# An antibody Fv against a histidine kinase from Eisenbacteria bacterium

Target sequence: MAEPIDVPKLVHDLRNPLNSISMTAELAKLQLMQGEAAEAVAGNLDAIIRICRSCSTQLDEVSRAAKASGSSQDQGK

Starting design, with VH and VL each numbered sequentially: VH: EVQLVESGGGLVQPGGSLRLSCAASGFSVSNYPIHWVRQAPGKGLEWVARILSKFNSKRYADSVKGRFTISADTSKNTAYLQMNSLRAEDTAVYYCSREDKDKGYAFDVWGQGTLVTVSS VL: DIQMTQSPSSLSASVGDRVTITCRASQDIYLLLAWYQQKPGKAPKLLIYSASTLQSGVPSRFSGSRSGTDFTLTISSLQPEDFATYYCQQSLILPYTFGQGTKVEIK

Structure prediction before any mutation:
Amino acid sequence: MAEPIDVPKLVHDLRNPLNSISMTAELAKLQLMQGEAAEAVAGNLDAIIRICRSCSTQLDEVSRAAKASGSSQDQGK
Amino acid sequence: EVQLVESGGGLVQPGGSLRLSCAASGFSVSNYPIHWVRQAPGKGLEWVARILSKFNSKRYADSVKGRFTISADTSKNTAYLQMNSLRAEDTAVYYCSREDKDKGYAFDVWGQGTLVTVSS
Amino acid sequence: DIQMTQSPSSLSASVGDRVTITCRASQDIYLLLAWYQQKPGKAPKLLIYSASTLQSGVPSRFSGSRSGTDFTLTISSLQPEDFATYYCQQSLILPYTFGQGTKVEIK
Repeated sequence: MAEPIDVPKLVHDLRNPLNSISMTAELAKLQLMQGEAAEAVAGNLDAIIRICRSCSTQLDEVSRAAKASGSSQDQGK
Repeated sequence: EVQLVESGGGLVQPGGSLRLSCAASGFSVSNYPIHWVRQAPGKGLEWVARILSKFNSKRYADSVKGRFTISADTSKNTAYLQMNSLRAEDTAVYYCSREDKDKGYAFDVWGQGTLVTVSS
Repeated sequence: DIQMTQSPSSLSASVGDRVTITCRASQDIYLLLAWYQQKPGKAPKLLIYSASTLQSGVPSRFSGSRSGTDFTLTISSLQPEDFATYYCQQSLILPYTFGQGTKVEIK
């Protein structure tokens, strides 16, 4: 059974990782400017990439749910 | 067939050294992060080290840093774990594993494990 | 470091039972959670990645779900080959960390 998309929940679920990406990117910039070890900077960049991929997976789940509910676009172009 | 095979485990005295090998087939070690994960007898899983062989980028758990060295020889498609200054608490089955970024960075391939026993 | 707290440590169940194992992360790890099955004397085997996606060849009676930092592995109808130890693992940051394991035994 397909569940309707809970837009407020989706917005919340995306805002948290976006805020984390921004904060982590700022930390990585500061570390680079302060000459911290390359491993620390790379670790933060890697976390950003993984958060992005996790968000993409979550959006794929939402897209599948929308198509299952019959709300997906069905237009001849 | 994608496969990892560990070798080199054995019995060593405290303070001794041992080198483990992780031979890969069916894929190139230069395309996937290779990890070592250990499991003490009757205990859970503990991450030990990772190499990105294409970039010679290495990371270690704090418990082994300065004593263990991960490396790879891409011409032999093999990763290694050099273990120095071994302690009783290093006694474990050592697995190598492949990380797959397209599977949420999970370990989708594991070797069979090789036992390292550190005992007087 | 991210702590993964897994419960229960062990459980006894009969063939056909519904089994639920939980894992809690000490901070948000998004969907970067894997479940592994390990039988005695064997290497761990990947069951579920990205919190809820089944690895190829894994029976559909296994499922995973997430609510915030709480993750659940469910076996809808336990089979004889499912008696094993199960581990969760986060893959957001190194060191990767595992739950302490849940041993599923025959009742």

All structures and effects on binding described here were computed by a prediction model, and none was measured in a laboratory.

## The VL loops at target Ala47, Arg50 and Ile51

The first variant was VL L32F+L92R. Leu32, in CDR-L1, rested against target Arg50, while Leu92, in CDR-L3, only grazed target Ala47, Arg50 and Ile51. The variant was predicted to bind far more weakly than the starting design, and the model could not place it with confidence. An arginine at 92 would bring positive charge close to target Arg50, and a ring at 32 might crowd it, but either replacement could have been responsible.

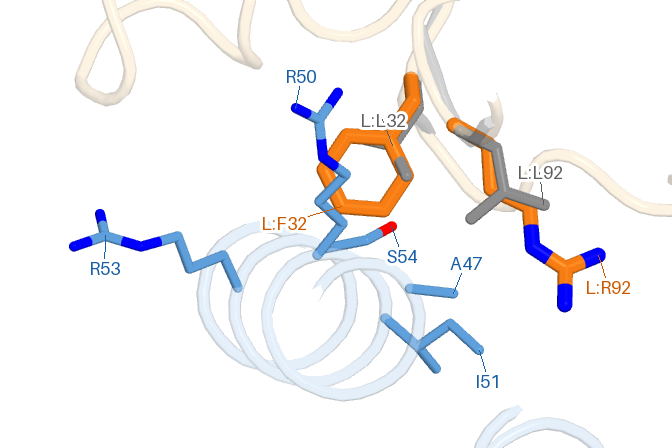
VL L32F+L92R laid onto the earlier pose near target Ala47, Arg50 and Ile51, with old side chains gray, new ones orange and target residues blue. Only one of the repeated predictions is pictured each time, with dashes for its possible hydrogen bonds; a bond that most other predictions lack is treated as absent in the text.

The next variant, again made from the starting design, was VL I29V+L92F. Ile29, in CDR-L1, had no lasting contact with the target, and Leu92 had only its glancing ones. The modelled interface improved, and this became the best design so far. Val29 also stayed off the target, whereas Phe92 packed against target Ala47, Arg50 and Ile51. A broad nonpolar ring plausibly covered this patch better than leucine, although an indirect contribution from Val29 could not be excluded.

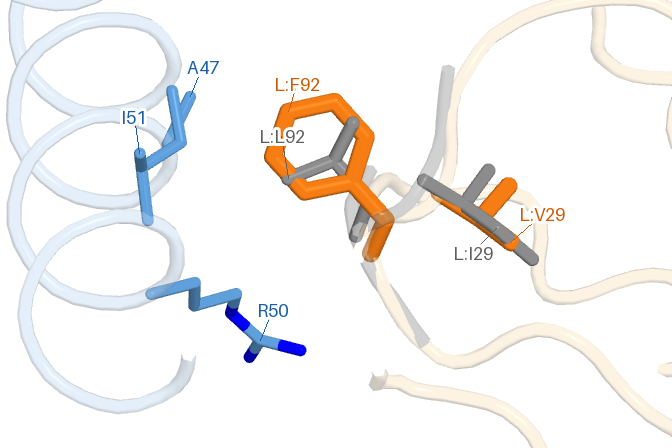
VL I29V+L92F with target Ala47, Arg50 and Ile51.

## CDR-H3 and target Arg53

VH Y105K+VL D28L was then tried on the new design. Tyr105 lay against target Arg50 and Arg53 and hydrogen-bonded to the latter, while Asp28 just brushed target Asn16. By the model, this variant was much less likely to bind, and no reliable pose emerged. Lysine would put a positive charge between two arginines, and losing Asp28 made the binder more positive still. Repulsion was a reasonable explanation, though the two effects were not separated.

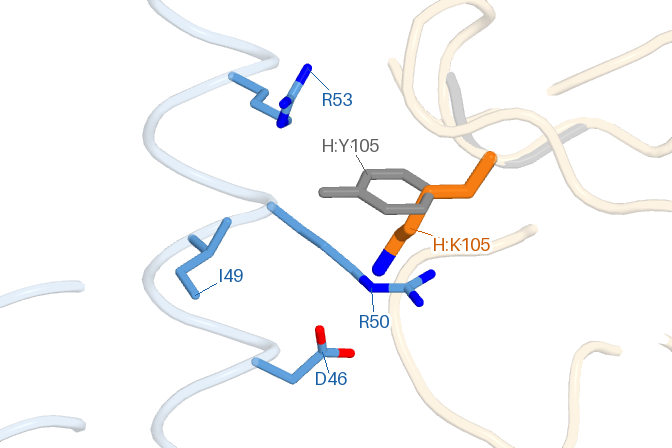
VH Y105K laid onto the earlier pose, with target Asp46, Ile49, Arg50 and Arg53.

VH D102N replaced an aspartate that formed a salt bridge with target Arg53. Predicted binding was essentially unchanged, and Asp102 was retained. Asn102 made a hydrogen bond to the same arginine. Asparagine has nearly the shape of aspartate without its charge, so a polar partner for Arg53 appeared to be sufficient here.

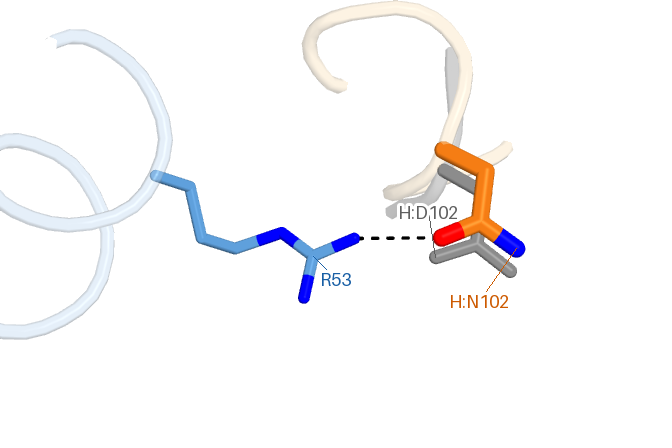
VH D102N with target Arg53.

## The loops around target Arg50 and the edges of the site

In VL L32V+S91A, both positions bordered target Arg50: Leu32 packed against it, and Ser91 hydrogen-bonded to it through the backbone. The variant was expected to be a weaker binder than the best design so far. Ala91 kept the hydrogen bond, which did not need the serine hydroxyl, but Val32 hardly reached target Arg50 and Ser54. VL Tyr96 also stopped packing on Arg50, and VH Arg59 lost its salt bridge to target Glu39. Valine may have been too short, though Ala91 could have shared the blame.

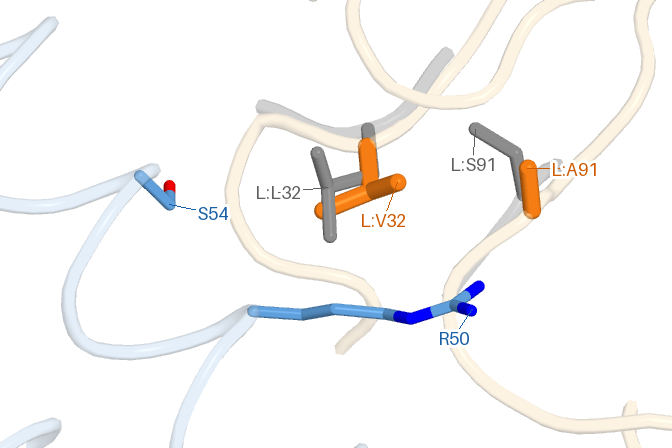
VL L32V+S91A with target Arg50 and Ser54.

VH R59L+VL Y30H changed two separate parts of the interface. Arg59, in CDR-H2, lay against target Glu39 and formed a salt bridge with it. Tyr30, in CDR-L1, covered target Pro17, Ser20 and Ile51 and hydrogen-bonded to Ser20. The model predicted much weaker binding and found no convincing pose. Leucine cannot pair with a carboxylate, and histidine is shorter than tyrosine and offers less nonpolar surface, so either loss might have mattered.

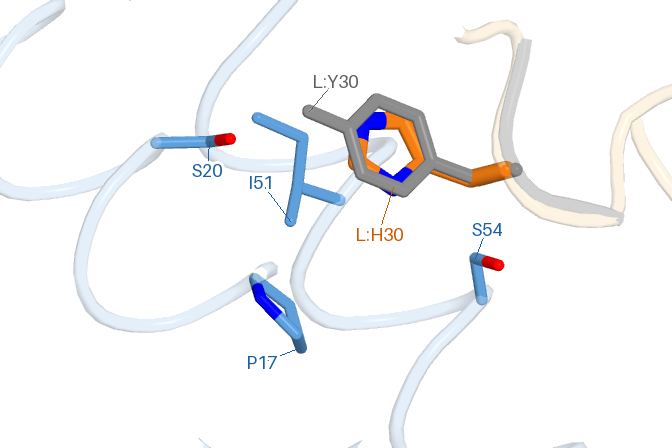
VL Y30H with target Pro17, Ser20, Ile51 and Ser54.

VL F92H exchanged one ring for another at the position that packed on target Ala47, Arg50 and Ile51. This single replacement made binding far less likely, by the model, and left the pose uncertain. Histidine is aromatic, but it is smaller and much more polar than phenylalanine. The result suggested that the patch needed a hydrophobic surface, and that a flat ring was not enough.

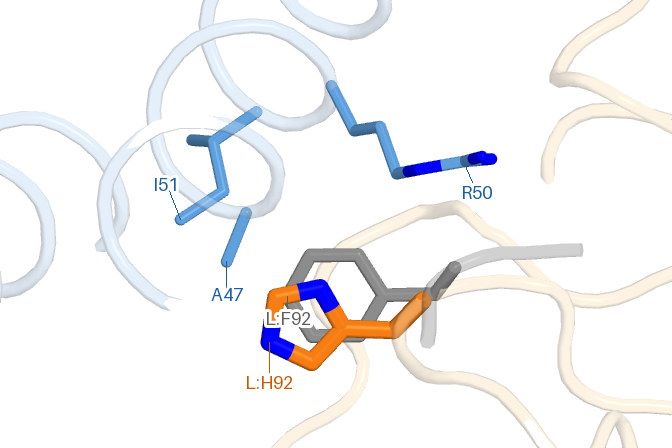
VL F92H with target Ala47, Arg50 and Ile51.

VH K101R altered a CDR-H3 lysine that packed against target Arg53 despite their like charges. The modelled interface neither improved nor deteriorated, so Lys101 stayed. Arg101 packed in the same way and kept a positive charge close to Arg53. The replacement presumably preserved both the useful contact of a long side chain and any electrostatic cost.

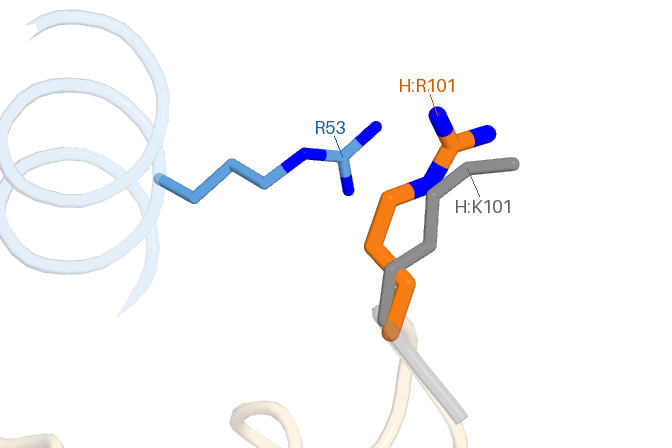
VH K101R with target Arg53.

VL L94P changed a CDR-L3 residue that made no sustained contact with the target. The variant was predicted to bind more tightly and became the best design so far, carrying Val29 and Phe92 with it. Pro94 did not engage the target either, but its surroundings shifted. VH Arg59 gained a hydrogen bond to the backbone of target Glu39, and VL Leu32 gained packing on target Ser54. Meanwhile, VL Phe92 no longer packed on target Arg50, and VL Tyr96 lost its hydrogen bond to that residue. These exchanges did not clearly explain the gain. Proline restricts the backbone and may have held the loop in a favorable shape.

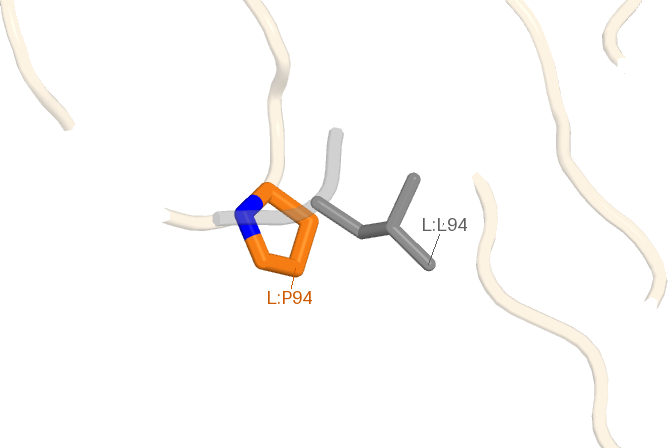
VL L94P, with no target residue close enough to be drawn.

## Target Ser54 to Glu61 and the neighboring arginines

VL L31F+L32M replaced adjacent leucines in CDR-L1. Leu31 made a backbone hydrogen bond to target Ser54 and packed on target Thr57 and Gln58, while Leu32 lay against target Arg50 and Ser54. The modelled interface deteriorated sharply. Met32 kept the same partners, and Phe31 kept Ser54 and Gln58 but lost Thr57. VL Ser52 also lost its hydrogen bond to target Glu61, although VL Tyr96 regained one to Arg50. The new side chains may have seated the loop less well against the helix.

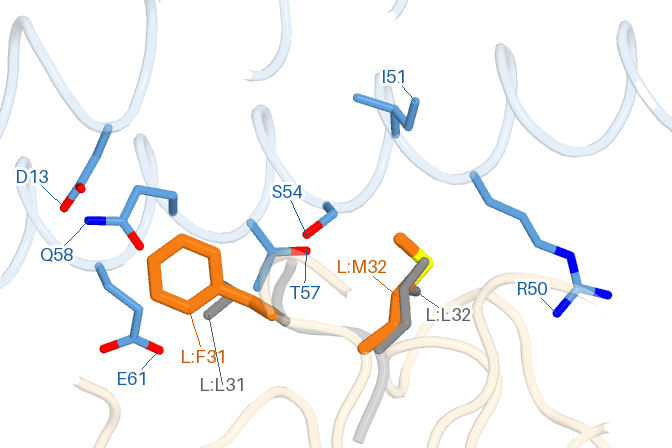
VL L31F+L32M with target Arg50, Ser54, Thr57, Gln58 and Glu61.

VH Y105D put a negative charge in place of the ring that packed on target Arg50 and Arg53. The variant was expected to be a weaker binder. Asp105 did form salt bridges with both arginines, but it packed only on Arg50. VH Asp102 lost its own salt bridge to Arg53, and VH Arg59 its hydrogen bond to the backbone of target Glu39. The new charge pairs apparently did not repay these losses. An aromatic face can stack against arginine, while a carboxylate must shed tightly held water to pair with it.

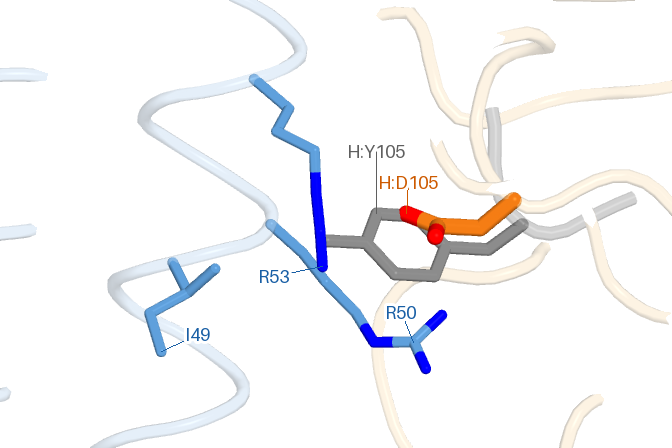
VH Y105D with target Ile49, Arg50 and Arg53.

VL L31F was next made alone, changing the leucine that touched target Ser54, Thr57 and Gln58. Predicted binding was weaker than for the best design so far, though the decline was smaller than with L31F+L32M. Phe31 again kept the backbone hydrogen bond and the Gln58 contact while losing Thr57, which suggested that leucine's branched shape fitted better. The comparison also implied that Met32 had added a cost of its own, at least beside Phe31.

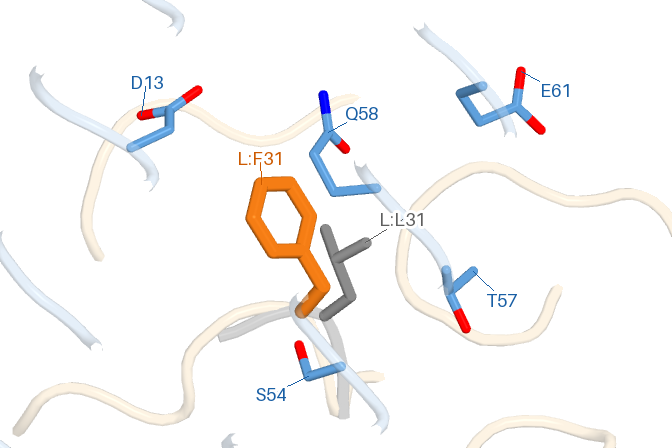
VL L31F with target Ser54, Thr57, Gln58 and Glu61.

VL L31K placed a long, charged side chain at the same position over target Thr57 and Gln58. The model judged this variant far less likely to bind and could not settle on a pose. Target Glu61 was nearby, but that evidently did not rescue the lysine. The position probably depended on compact nonpolar packing, which a flexible, charged chain supplied poorly.

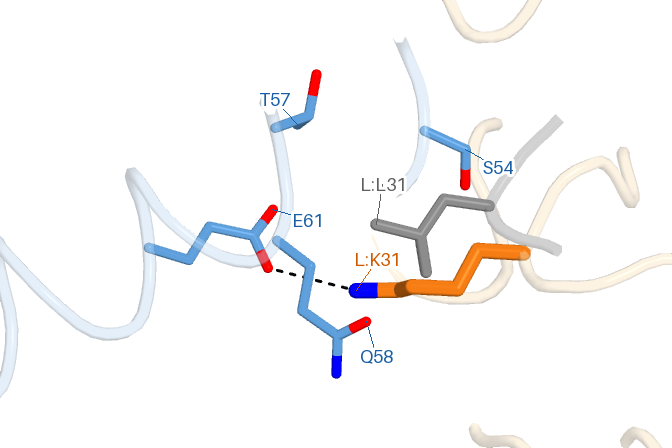
VL L31K with target Ser54, Thr57, Gln58 and Glu61.

VL L31M+Y96S combined another replacement of Leu31, on target Thr57 and Gln58, with one of Tyr96, which packed on target Arg50 from CDR-L3. A much weaker binder was expected from this pair. Met31 kept the backbone hydrogen bond and packed on target Ser54 and Gln58, but like phenylalanine it missed Thr57. Ser96 made no stable target contact, and VH Arg59 lost its hydrogen bond to target Glu39. Removing a ring from beside Arg50 was plausibly costly, but its share was not isolated.

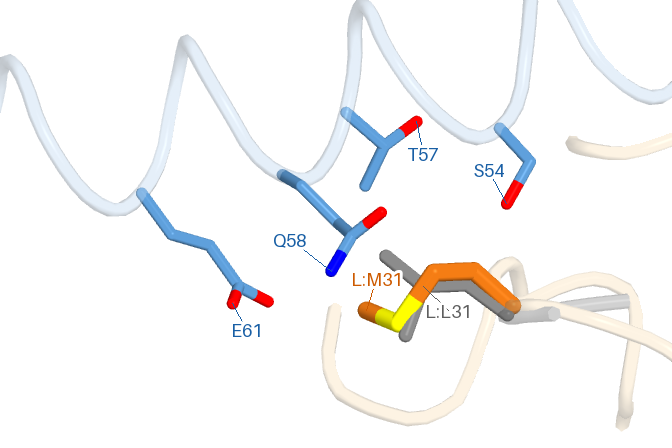
VL L31M with target Ser54, Thr57, Gln58 and Glu61.

## Target Ile51 and the surrounding surface

VL F92A cut back to a methyl group the side chain that packed on target Ala47 and Ile51. The variant was predicted to bind more weakly. Ala92 only skimmed target Ala47 and Arg50 and did not reach Ile51. VL Tyr96 recovered its hydrogen bond to Arg50, while VH Arg59 lost the one to target Glu39. Alanine did less harm than histidine had, suggesting that leaving this patch uncovered cost less than pressing a polar group against it.

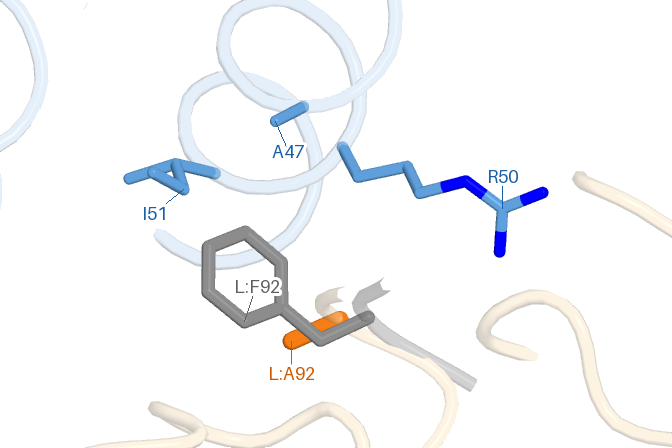
VL F92A with target Ala47, Arg50 and Ile51.

VH K101Y+VL Y30N added a tyrosine to one chain and removed one from the other. Lys101 packed on target Arg53 and made a backbone hydrogen bond to it. Tyr30 lay on target Pro17 and Ile51 and hydrogen-bonded to target Ser20. Binding became much less likely, by the model, with no dependable pose. Asparagine would cover little of that nonpolar surface, echoing the variant with His30, but Tyr101 might also have fitted poorly.

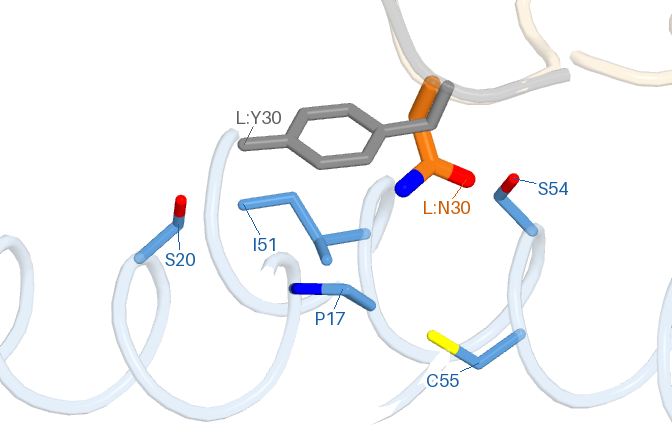
VL Y30N laid onto the earlier pose, with target Pro17, Ser20 and Ile51.

VL F92K+Y96L replaced two CDR-L3 rings, Phe92 on target Ala47 and Ile51 and Tyr96 on target Arg50. The modelled interface deteriorated greatly. Lys92 still packed on Ile51 but lost Ala47, and Leu96 scarcely met Arg50. The hydrogen bonds from VH Arg59 to target Glu39 and from VL Ser52 to target Glu61 disappeared too. Positive charge near Arg50 and reduced packing could both have contributed.

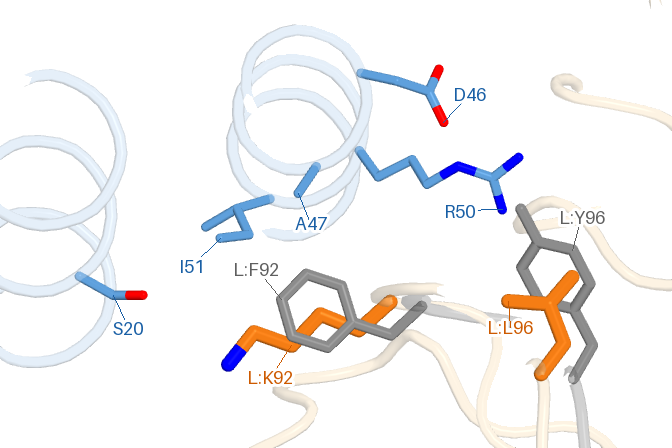
VL F92K+Y96L with target Ala47, Arg50 and Ile51.

## The whole interface

The best design overall carried VL I29V+L92F+L94P and an unchanged VH. It was predicted to bind far more tightly than the starting design, with moderate confidence in the modelled interface.

Its sequence: VH: EVQLVESGGGLVQPGGSLRLSCAASGFSVSNYPIHWVRQAPGKGLEWVARILSKFNSKRYADSVKGRFTISADTSKNTAYLQMNSLRAEDTAVYYCSREDKDKGYAFDVWGQGTLVTVSS VL: DIQMTQSPSSLSASVGDRVTITCRASQDVYLLLAWYQQKPGKAPKLLIYSASTLQSGVPSRFSGSRSGTDFTLTISSLQPEDFATYYCQQSFIPPYTFGQGTKVEIK

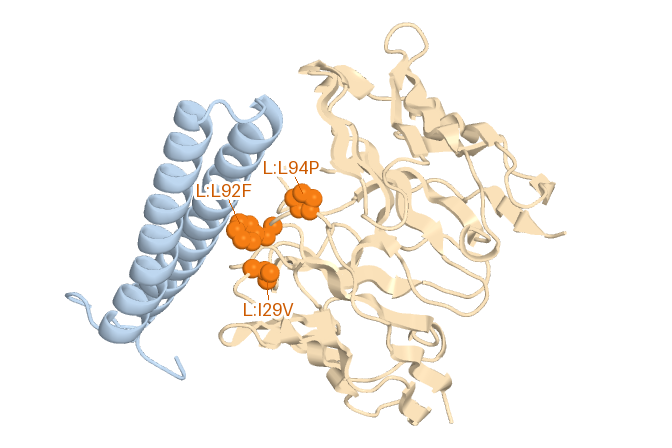
The final complex, with the target pale blue, the binder pale orange and the side chains that differ from the start as orange spheres.

The predictions favored a binder that surrounded target Arg50 and Arg53 with both packing and polar partners. VH Tyr105, VL Tyr96 and VL Leu32 packed on Arg50, VH Glu99 supplied a salt bridge, and the backbone of VL Ser91 added a hydrogen bond. At Arg53, VH 102 accepted aspartate or asparagine, and VH 101 lysine or arginine.

Elsewhere, the model preferred a large hydrophobic ring at VL 92 over target Ala47 and Ile51, leucine at VL 31 over target Thr57 and Gln58, and proline at VL 94, away from the target. Tyrosine at VL 30, over target Pro17 and Ile51, also seemed worth keeping, though it was only replaced in pairs, as were VL Leu32 and Tyr96. At the edges, VH Ser57 and Arg59 hydrogen-bonded to target Glu39, and VL Ser52 to target Glu61.

The predictions argued against polar, positive or very small side chains at VL 92, against lysine or phenylalanine at VL 31, and against giving up the ring at VH 105, even for new salt bridges.